The target is gamma-glutamylcyclotransferase from Allomuricauda.

Target sequence: MPTVYVPMPKNCFPISLWPSGQNSKSSVNKFPNPLAYLFTYGTLQDLQVQQYVFGRILDGQPDFLLGFKKMENAVYGRYSLVIQTGKIEDKVEGKVYEVSEIDLKKADIYETSAYSRKIFPLESGLKAWVYVENSK

Starting minibinder: DDEEFRLKLLRAAMFSLGRAESPELRRLLRRLRRAILRGASRREVRRAAERAARVPGAPPIDVVLRQHQHF

Modelled complex:
């Protein structure tokens, strides 16, 4: 048990069975598929976009993508918003979210075919999907 | 396909809003974003996108419209 006292649930909603345990971010009690992480530094951080794309607002945690530099002059569809530099001092601020495979499929549509996702380590130690421009 | 069109337009609108220098373009992009987010008809969404695409500085919107002009 954490400290002996933990703030009790206010009204014990039917979906909140006890003070600890699984907090479902969707109708699925526990993710039947492995939990995945998505890191984004762009418009997927917008709560209205999240509501539209995922059907809900996601609980994001601040984090940094290591070895990348943000490009402020990026042109839609032609330049990556970030480039991989490989330098440990380069990092991009963003947020990481717990996502399902279904969420990732929706994000794939949103981010367009000019980008694909790959797994990269974050400053926190998490490994997350990140959308990067397709190599050409 | 209608879903894909709307998602691509939303991304283009959000990206363009972060870079828009013109108050006119910002207003048109906000209208486009609102139309998409509220679930407006395809015709209404396309019209809002076309209006935004006529203002200089919104090339991402025009790209999406060209990609879907035959659907």
């Amino acid at each position: 048990m954490p400290t002996v006292y933990v703030p009790m649930p206010k009204n014990c909603f039917p979906i909140s069975l006890w003070p600890s345990g699984q907090n479902s971010k969707s109708s699925v009690n526990k993710f039947p598929n492995p939990l995945a992480y998505l890191f984004t530094y762009g418009t997927l951080q917008d709560l209205q976009v999240q509501q539209y794309v995922f059907g809900r607002i996601l609980d994001g945690q601040p984090d940094f993508l290591l070895g990348f530099k943000k490009m402020e002059n990026a042109v839609y569809g032609r330049y990556s918003l970030v480039i991989q530099t490989g330098k440990i001092e380069d990092k991009v601020e963003g947020k990481v979210y717990e996502v399902s495979e279904i969420d990732l499929k929706k994000a794939d549509i949103y981010e367009t075919s000019a980008y694909s996702r790959k797994i990269f380590p974050l400053e926190s130690g998490l490994k997350a999907w990140v959308y990067v421009e397709n190599s050409k | 396909d209608d879903e894909e069109f709307r998602l691509k337009l939303l991304r283009a609108a959000m990206f363009s809003l972060g870079r828009a220098e013109s108050p006119e373009l910002r207003r048109l992009l906000r209208r486009l974003r609102r139309a998409i987010l509220r679930g407006a008809s395809r015709r209404e969404v396309r019209r809002a996108a076309e209006r935004a695409a006529r203002v200089p500085g919104a090339p991402p919107i025009d790209v999406v419209l060209r990609q879907h002009q035959h659907f």

All structures and changes in binding described here are computed predictions, not measurements.

Leu10Met, in the binder's first helix, ranks worse than the starting design, which serves as the reference until a mutant beats it. Leu10 rests against the target's Val49, Tyr52 and Tyr110, whereas the mutant cannot be placed reliably. Methionine is also hydrophobic, so the loss may reflect its longer, more flexible shape.

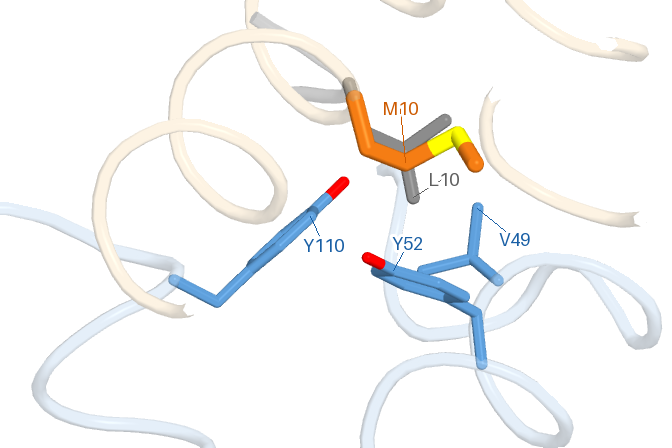
Leu10Met beside target Val49, Tyr52 and Tyr110, with the old side chain gray, the new one orange and the target's residues blue. In every panel, a dashed line is a polar contact in that particular model; only those that persist from model to model count as bonds in the text.

Glu4Phe/Arg11Asp changes two residues of the first helix, and predicted affinity is far lower. In the reference, Glu4 touches target Ile109, while Arg11 lies against target Tyr110 and forms a salt bridge with Glu111. The mutant yields no trustworthy complex. An aspartate might be repelled by Glu111, but the effects of the two replacements cannot be separated.

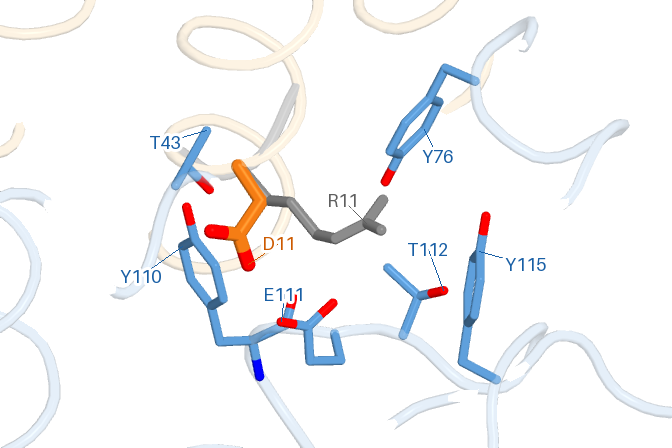
Arg11Asp laid onto the reference pose, with target residues including Tyr110, Glu111 and Thr112.

Arg19Glu/Leu37Asp, with one replacement in each of the first two helices, underperforms badly in silico. Arg19 originally hydrogen-bonds to the backbone of target Ala74, and Leu37 covers target Gln48 and Tyr52. The mutant's placement is uncertain. Glutamate cannot donate that hydrogen bond and aspartate is costly to bury, so either could contribute.

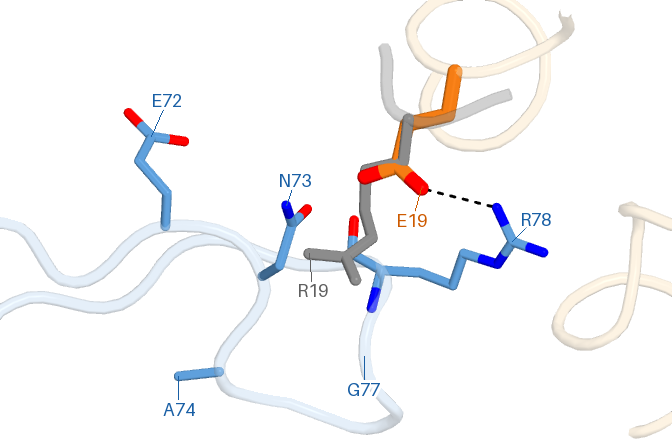
Arg19Glu with target Glu72, Asn73, Ala74, Gly77 and Arg78.

Leu37Gln, on its own in the second helix, is expected to hurt. The leucine's contacts with target Gln48 and Tyr52 give way to a model with no dependable binding mode. Glutamine is uncharged and of similar size, which suggests that this spot prefers a less polar side chain.

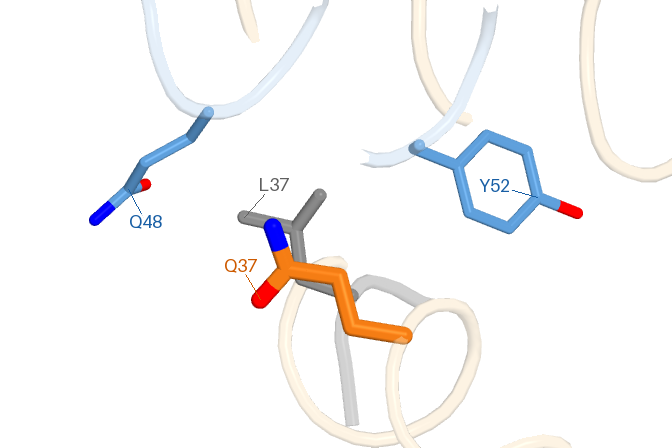
Leu37Gln next to target Gln48 and Tyr52.

Glu24Arg reverses a charge in the second helix and is predicted to be harmless, though no improvement. Neither side chain makes lasting contact with the target, which probably explains the indifference. The replacement is not kept.

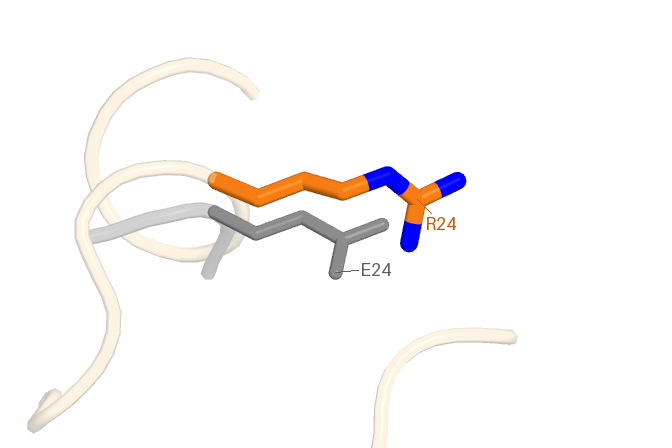
Glu24Arg, with no target residue near enough to be drawn.

With Met14Arg, in the first helix, predicted affinity is much lower. Met14 fits against the target's Thr43, Asp46 and Val49, and the arginine mutant finds no convincing position. Although Asp46 offers an opposite charge, the site may be too enclosed for a bulky group that needs water around it.

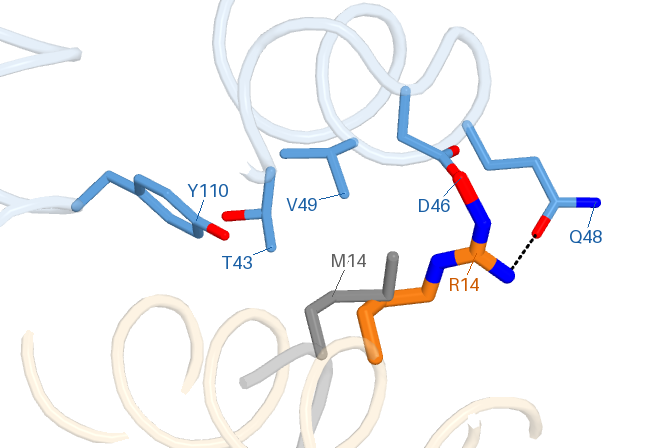
Met14Arg among target Thr43, Asp46, Gln48, Val49 and Tyr110.

Arg11Val, in the same helix, ranks far worse. Valine cannot reproduce the salt bridge to target Glu111 and has less reach toward Tyr110, and no reliable complex emerges. Its branching next to the backbone also suits helices poorly, so the lost contacts need not be the cause.

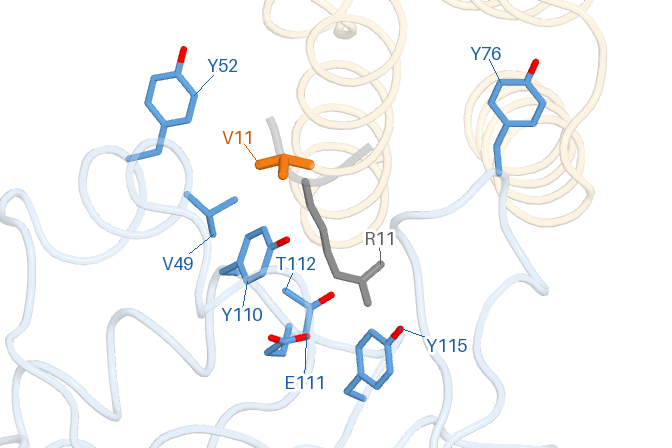
Arg11Val with target residues including Tyr76, Tyr110, Glu111 and Tyr115.

Phe15Ile, one turn further along, leaves predicted affinity about the same. The phenylalanine meets target Val75, Tyr76 and Leu81, while the isoleucine has no consistent partner. Binder Leu7 also loses target Val53, and binder Arg19 loses its hydrogen bond to Ala74. The contacts do not explain why these losses cost so little. Phe15 stays.

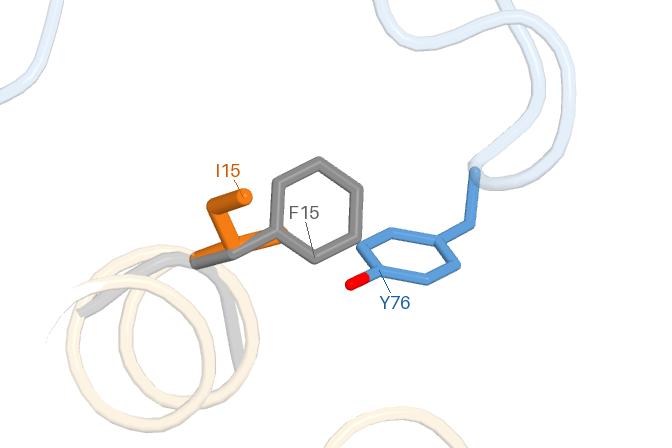
Phe15Ile near target Tyr76, with the old binder laid onto the new pose.

Ile36Gly, in the second helix, is predicted to be very harmful. Ile36 leans on the ring of target Tyr52, and without that side chain the binder cannot be positioned with confidence. Glycine removes hydrophobic surface here and may also loosen the helix.

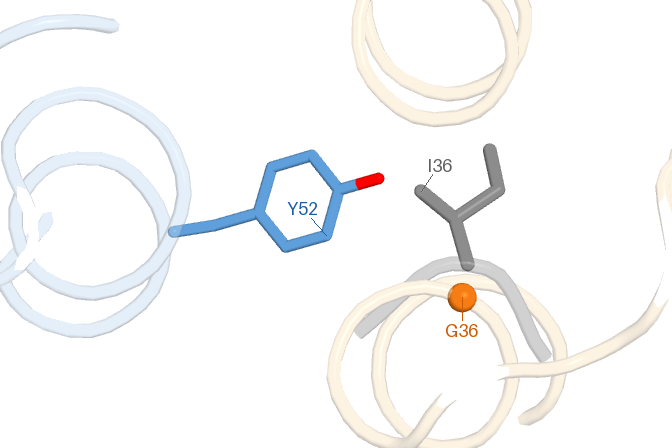
Ile36Gly laid onto the reference pose beside target Tyr52.

Arg11Pro, in the first helix, underperforms by a wide margin in silico. No credible arrangement takes the place of the arginine's contacts with target Tyr110 and Glu111. Proline lacks the backbone hydrogen that a helix uses for bonding, so it plausibly distorts the segment carrying much of the interface.

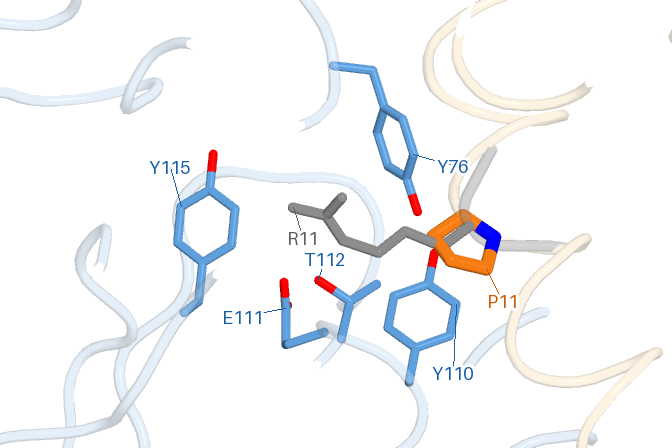
Arg11Pro laid onto the reference pose, near target Tyr76, Tyr110, Glu111, Thr112 and Tyr115.

Arg11Val/Ile36Arg alters the first and second helices together and ranks far worse. It removes the side chains that meet target Tyr110 and Glu111 on one side and Tyr52 on the other, leaving the binding mode unresolved. Arg11Val alone already gives a large predicted loss, so little can be concluded about Ile36Arg.

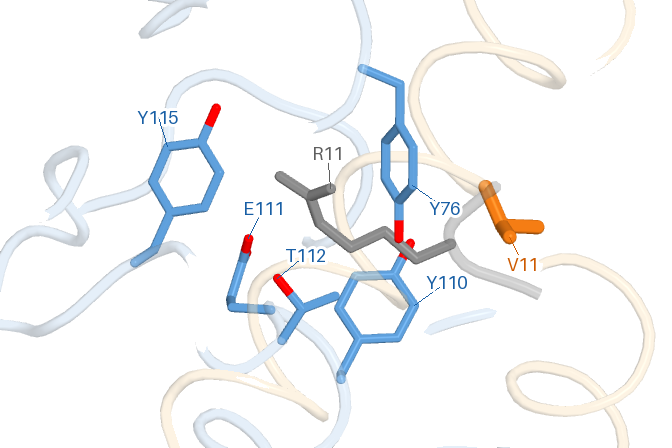
Arg11Val from the double mutant, laid onto the reference pose with target residues including Tyr110 and Glu111.

Arg34Ser/Leu37Phe, both in the second helix, gives higher predicted affinity. Position 34 has no persistent target contact before or after. Phe37 keeps the leucine's contacts with target Gln48 and Tyr52 and also reaches Val49, while binder Arg19 loses its hydrogen bond to Ala74. Fuller coverage of a hydrophobic patch is a plausible explanation, although neither replacement is tested alone. Both are carried into the new reference.

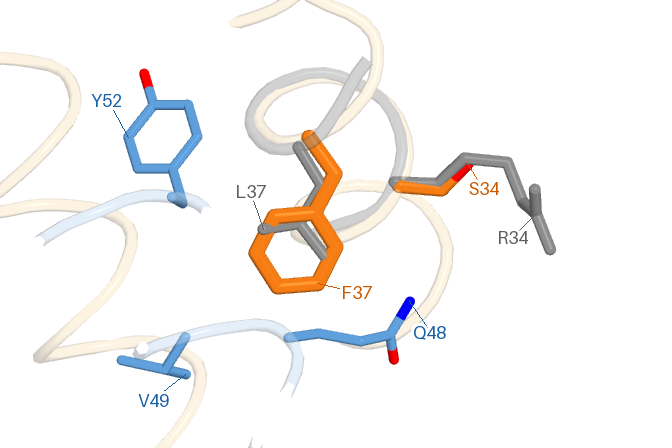
Arg34Ser/Leu37Phe with target Gln48, Val49 and Tyr52.

Arg11Tyr, made in the first helix of this reference, outperforms it in silico. Here the arginine touches target Tyr110, Glu111 and Tyr115 and still forms its salt bridge. Tyrosine lies against Tyr110, Glu111 and Thr112, while binder Leu10 loses contact with target Val49. The salt bridge thus appears dispensable, perhaps because the ring offers another way to fit this surface. The mutant becomes the reference.

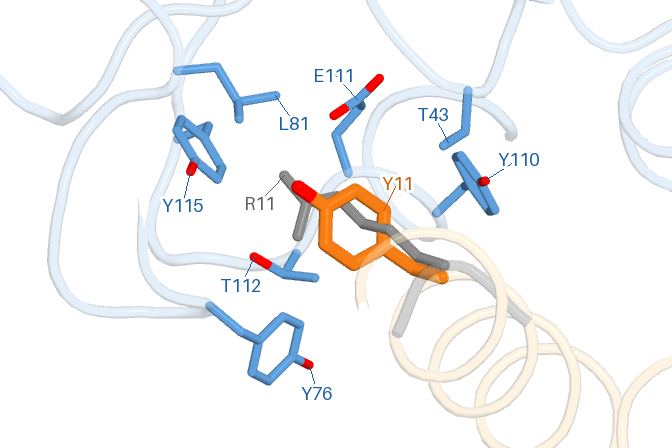
Arg11Tyr with target residues including Tyr110, Glu111, Thr112 and Tyr115.

Phe37Arg, in the second helix, is expected to hurt severely. The ring spans target Gln48, Val49 and Tyr52, whereas the arginine mutant has no well-defined placement. Together with the glutamine result, this suggests that the patch disfavors strongly polar side chains. Phe37 is retained.

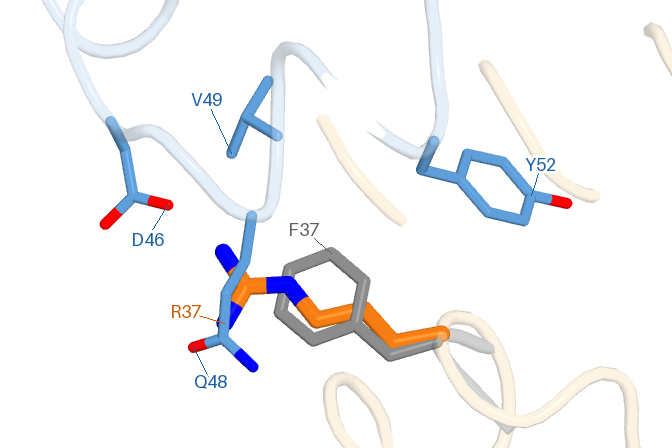
Phe37Arg laid onto the reference pose, with target Asp46, Gln48, Val49 and Tyr52.

Tyr11Gly removes a side chain from the first helix, and predicted affinity is far higher. Where tyrosine meets target Tyr110, Glu111 and Thr112, glycine only grazes Tyr110, and the binder shifts on the target. Binder Lys8 now reaches target Thr112, Phe15 reaches target Ala114, and Met14 gains target Tyr110 while giving up Asp46. Removing bulk may let the helix settle into a better fit, outweighing glycine's usual cost to helix stability. Valine and proline would leave less room, although they were tried only before Arg34Ser/Leu37Phe. This mutant is now the reference.

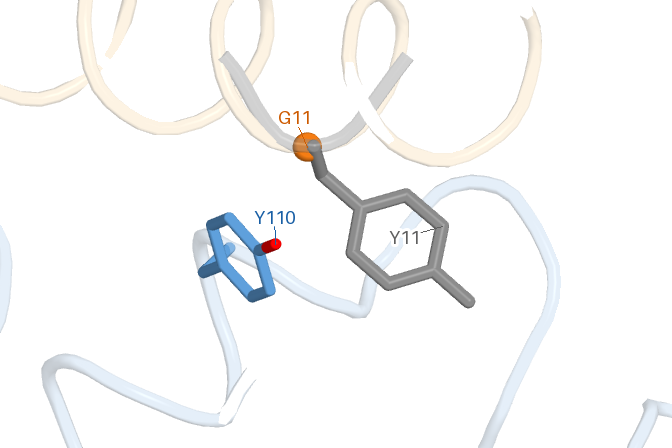
Tyr11Gly beside target Tyr110, with the old binder laid onto the new pose.

Phe37Tyr adds a hydroxyl to the ring in the second helix and ranks about the same. Tyrosine keeps the contacts with target Gln48 and Tyr52 but not Val49, suggesting that the shared aromatic ring matters more than that particular contact. The reference is unchanged.

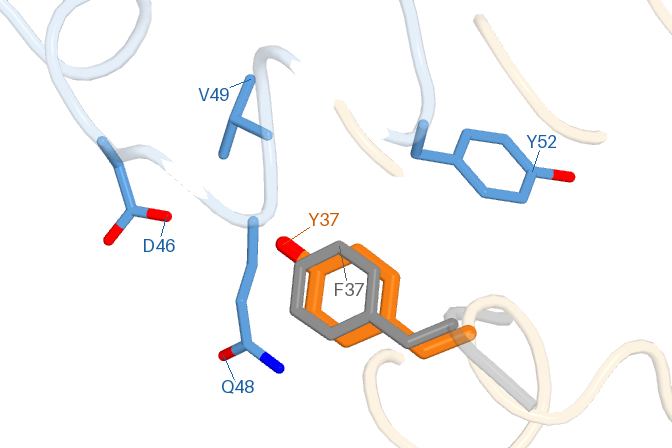
Phe37Tyr with target Asp46, Gln48, Val49 and Tyr52.

The best design overall carries Arg11Gly/Arg34Ser/Leu37Phe. It ranks far better than the start, and its interface is predicted with confidence.

Final sequence: DDEEFRLKLLGAAMFSLGRAESPELRRLLRRLRSAIFRGASRREVRRAAERAARVPGAPPIDVVLRQHQHF

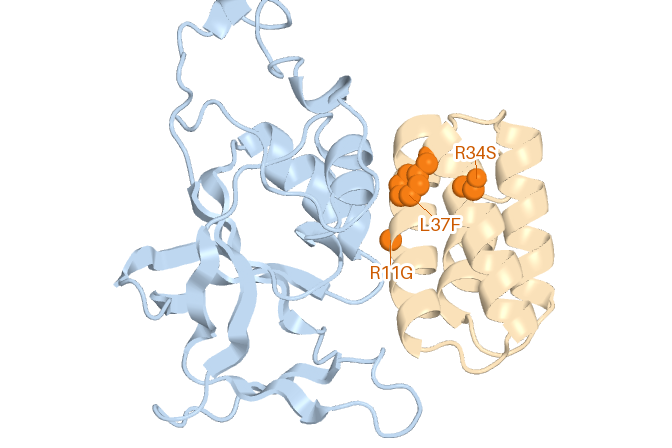
The whole final complex, with the target pale blue, the binder pale orange and the side chains that differ from the start as orange spheres.

The predictions favor a binder that covers the target's helical surface around Val49, Tyr52, Ile109 and Tyr110 with hydrophobic side chains. Leu7, Leu10 and Met14 supply these from the first helix, and Ile36 and Phe37 from the second, with all but Met14 meeting target Tyr52. Leucine is preferred to methionine at position 10, and either phenylalanine or tyrosine serves at 37. At position 11, glycine does best of the residues tried, in a pose that brings binder Lys8 to target Thr112 and binder Phe15 to target Ala114 and Tyr115.

In the final model, binder residues 17 to 21 also form hydrogen bonds involving backbone atoms with target Tyr76, Arg78 and Tyr79, and binder Arg26 sits near the like charge of Arg78, though neither feature is tested in this pose. The predictions argue against arginine at 14, strongly polar or charged side chains at 37, removal of the side chain at 36, and valine or proline at 11. They favor a well-fitted hydrophobic face, even at the price of the starting salt bridge.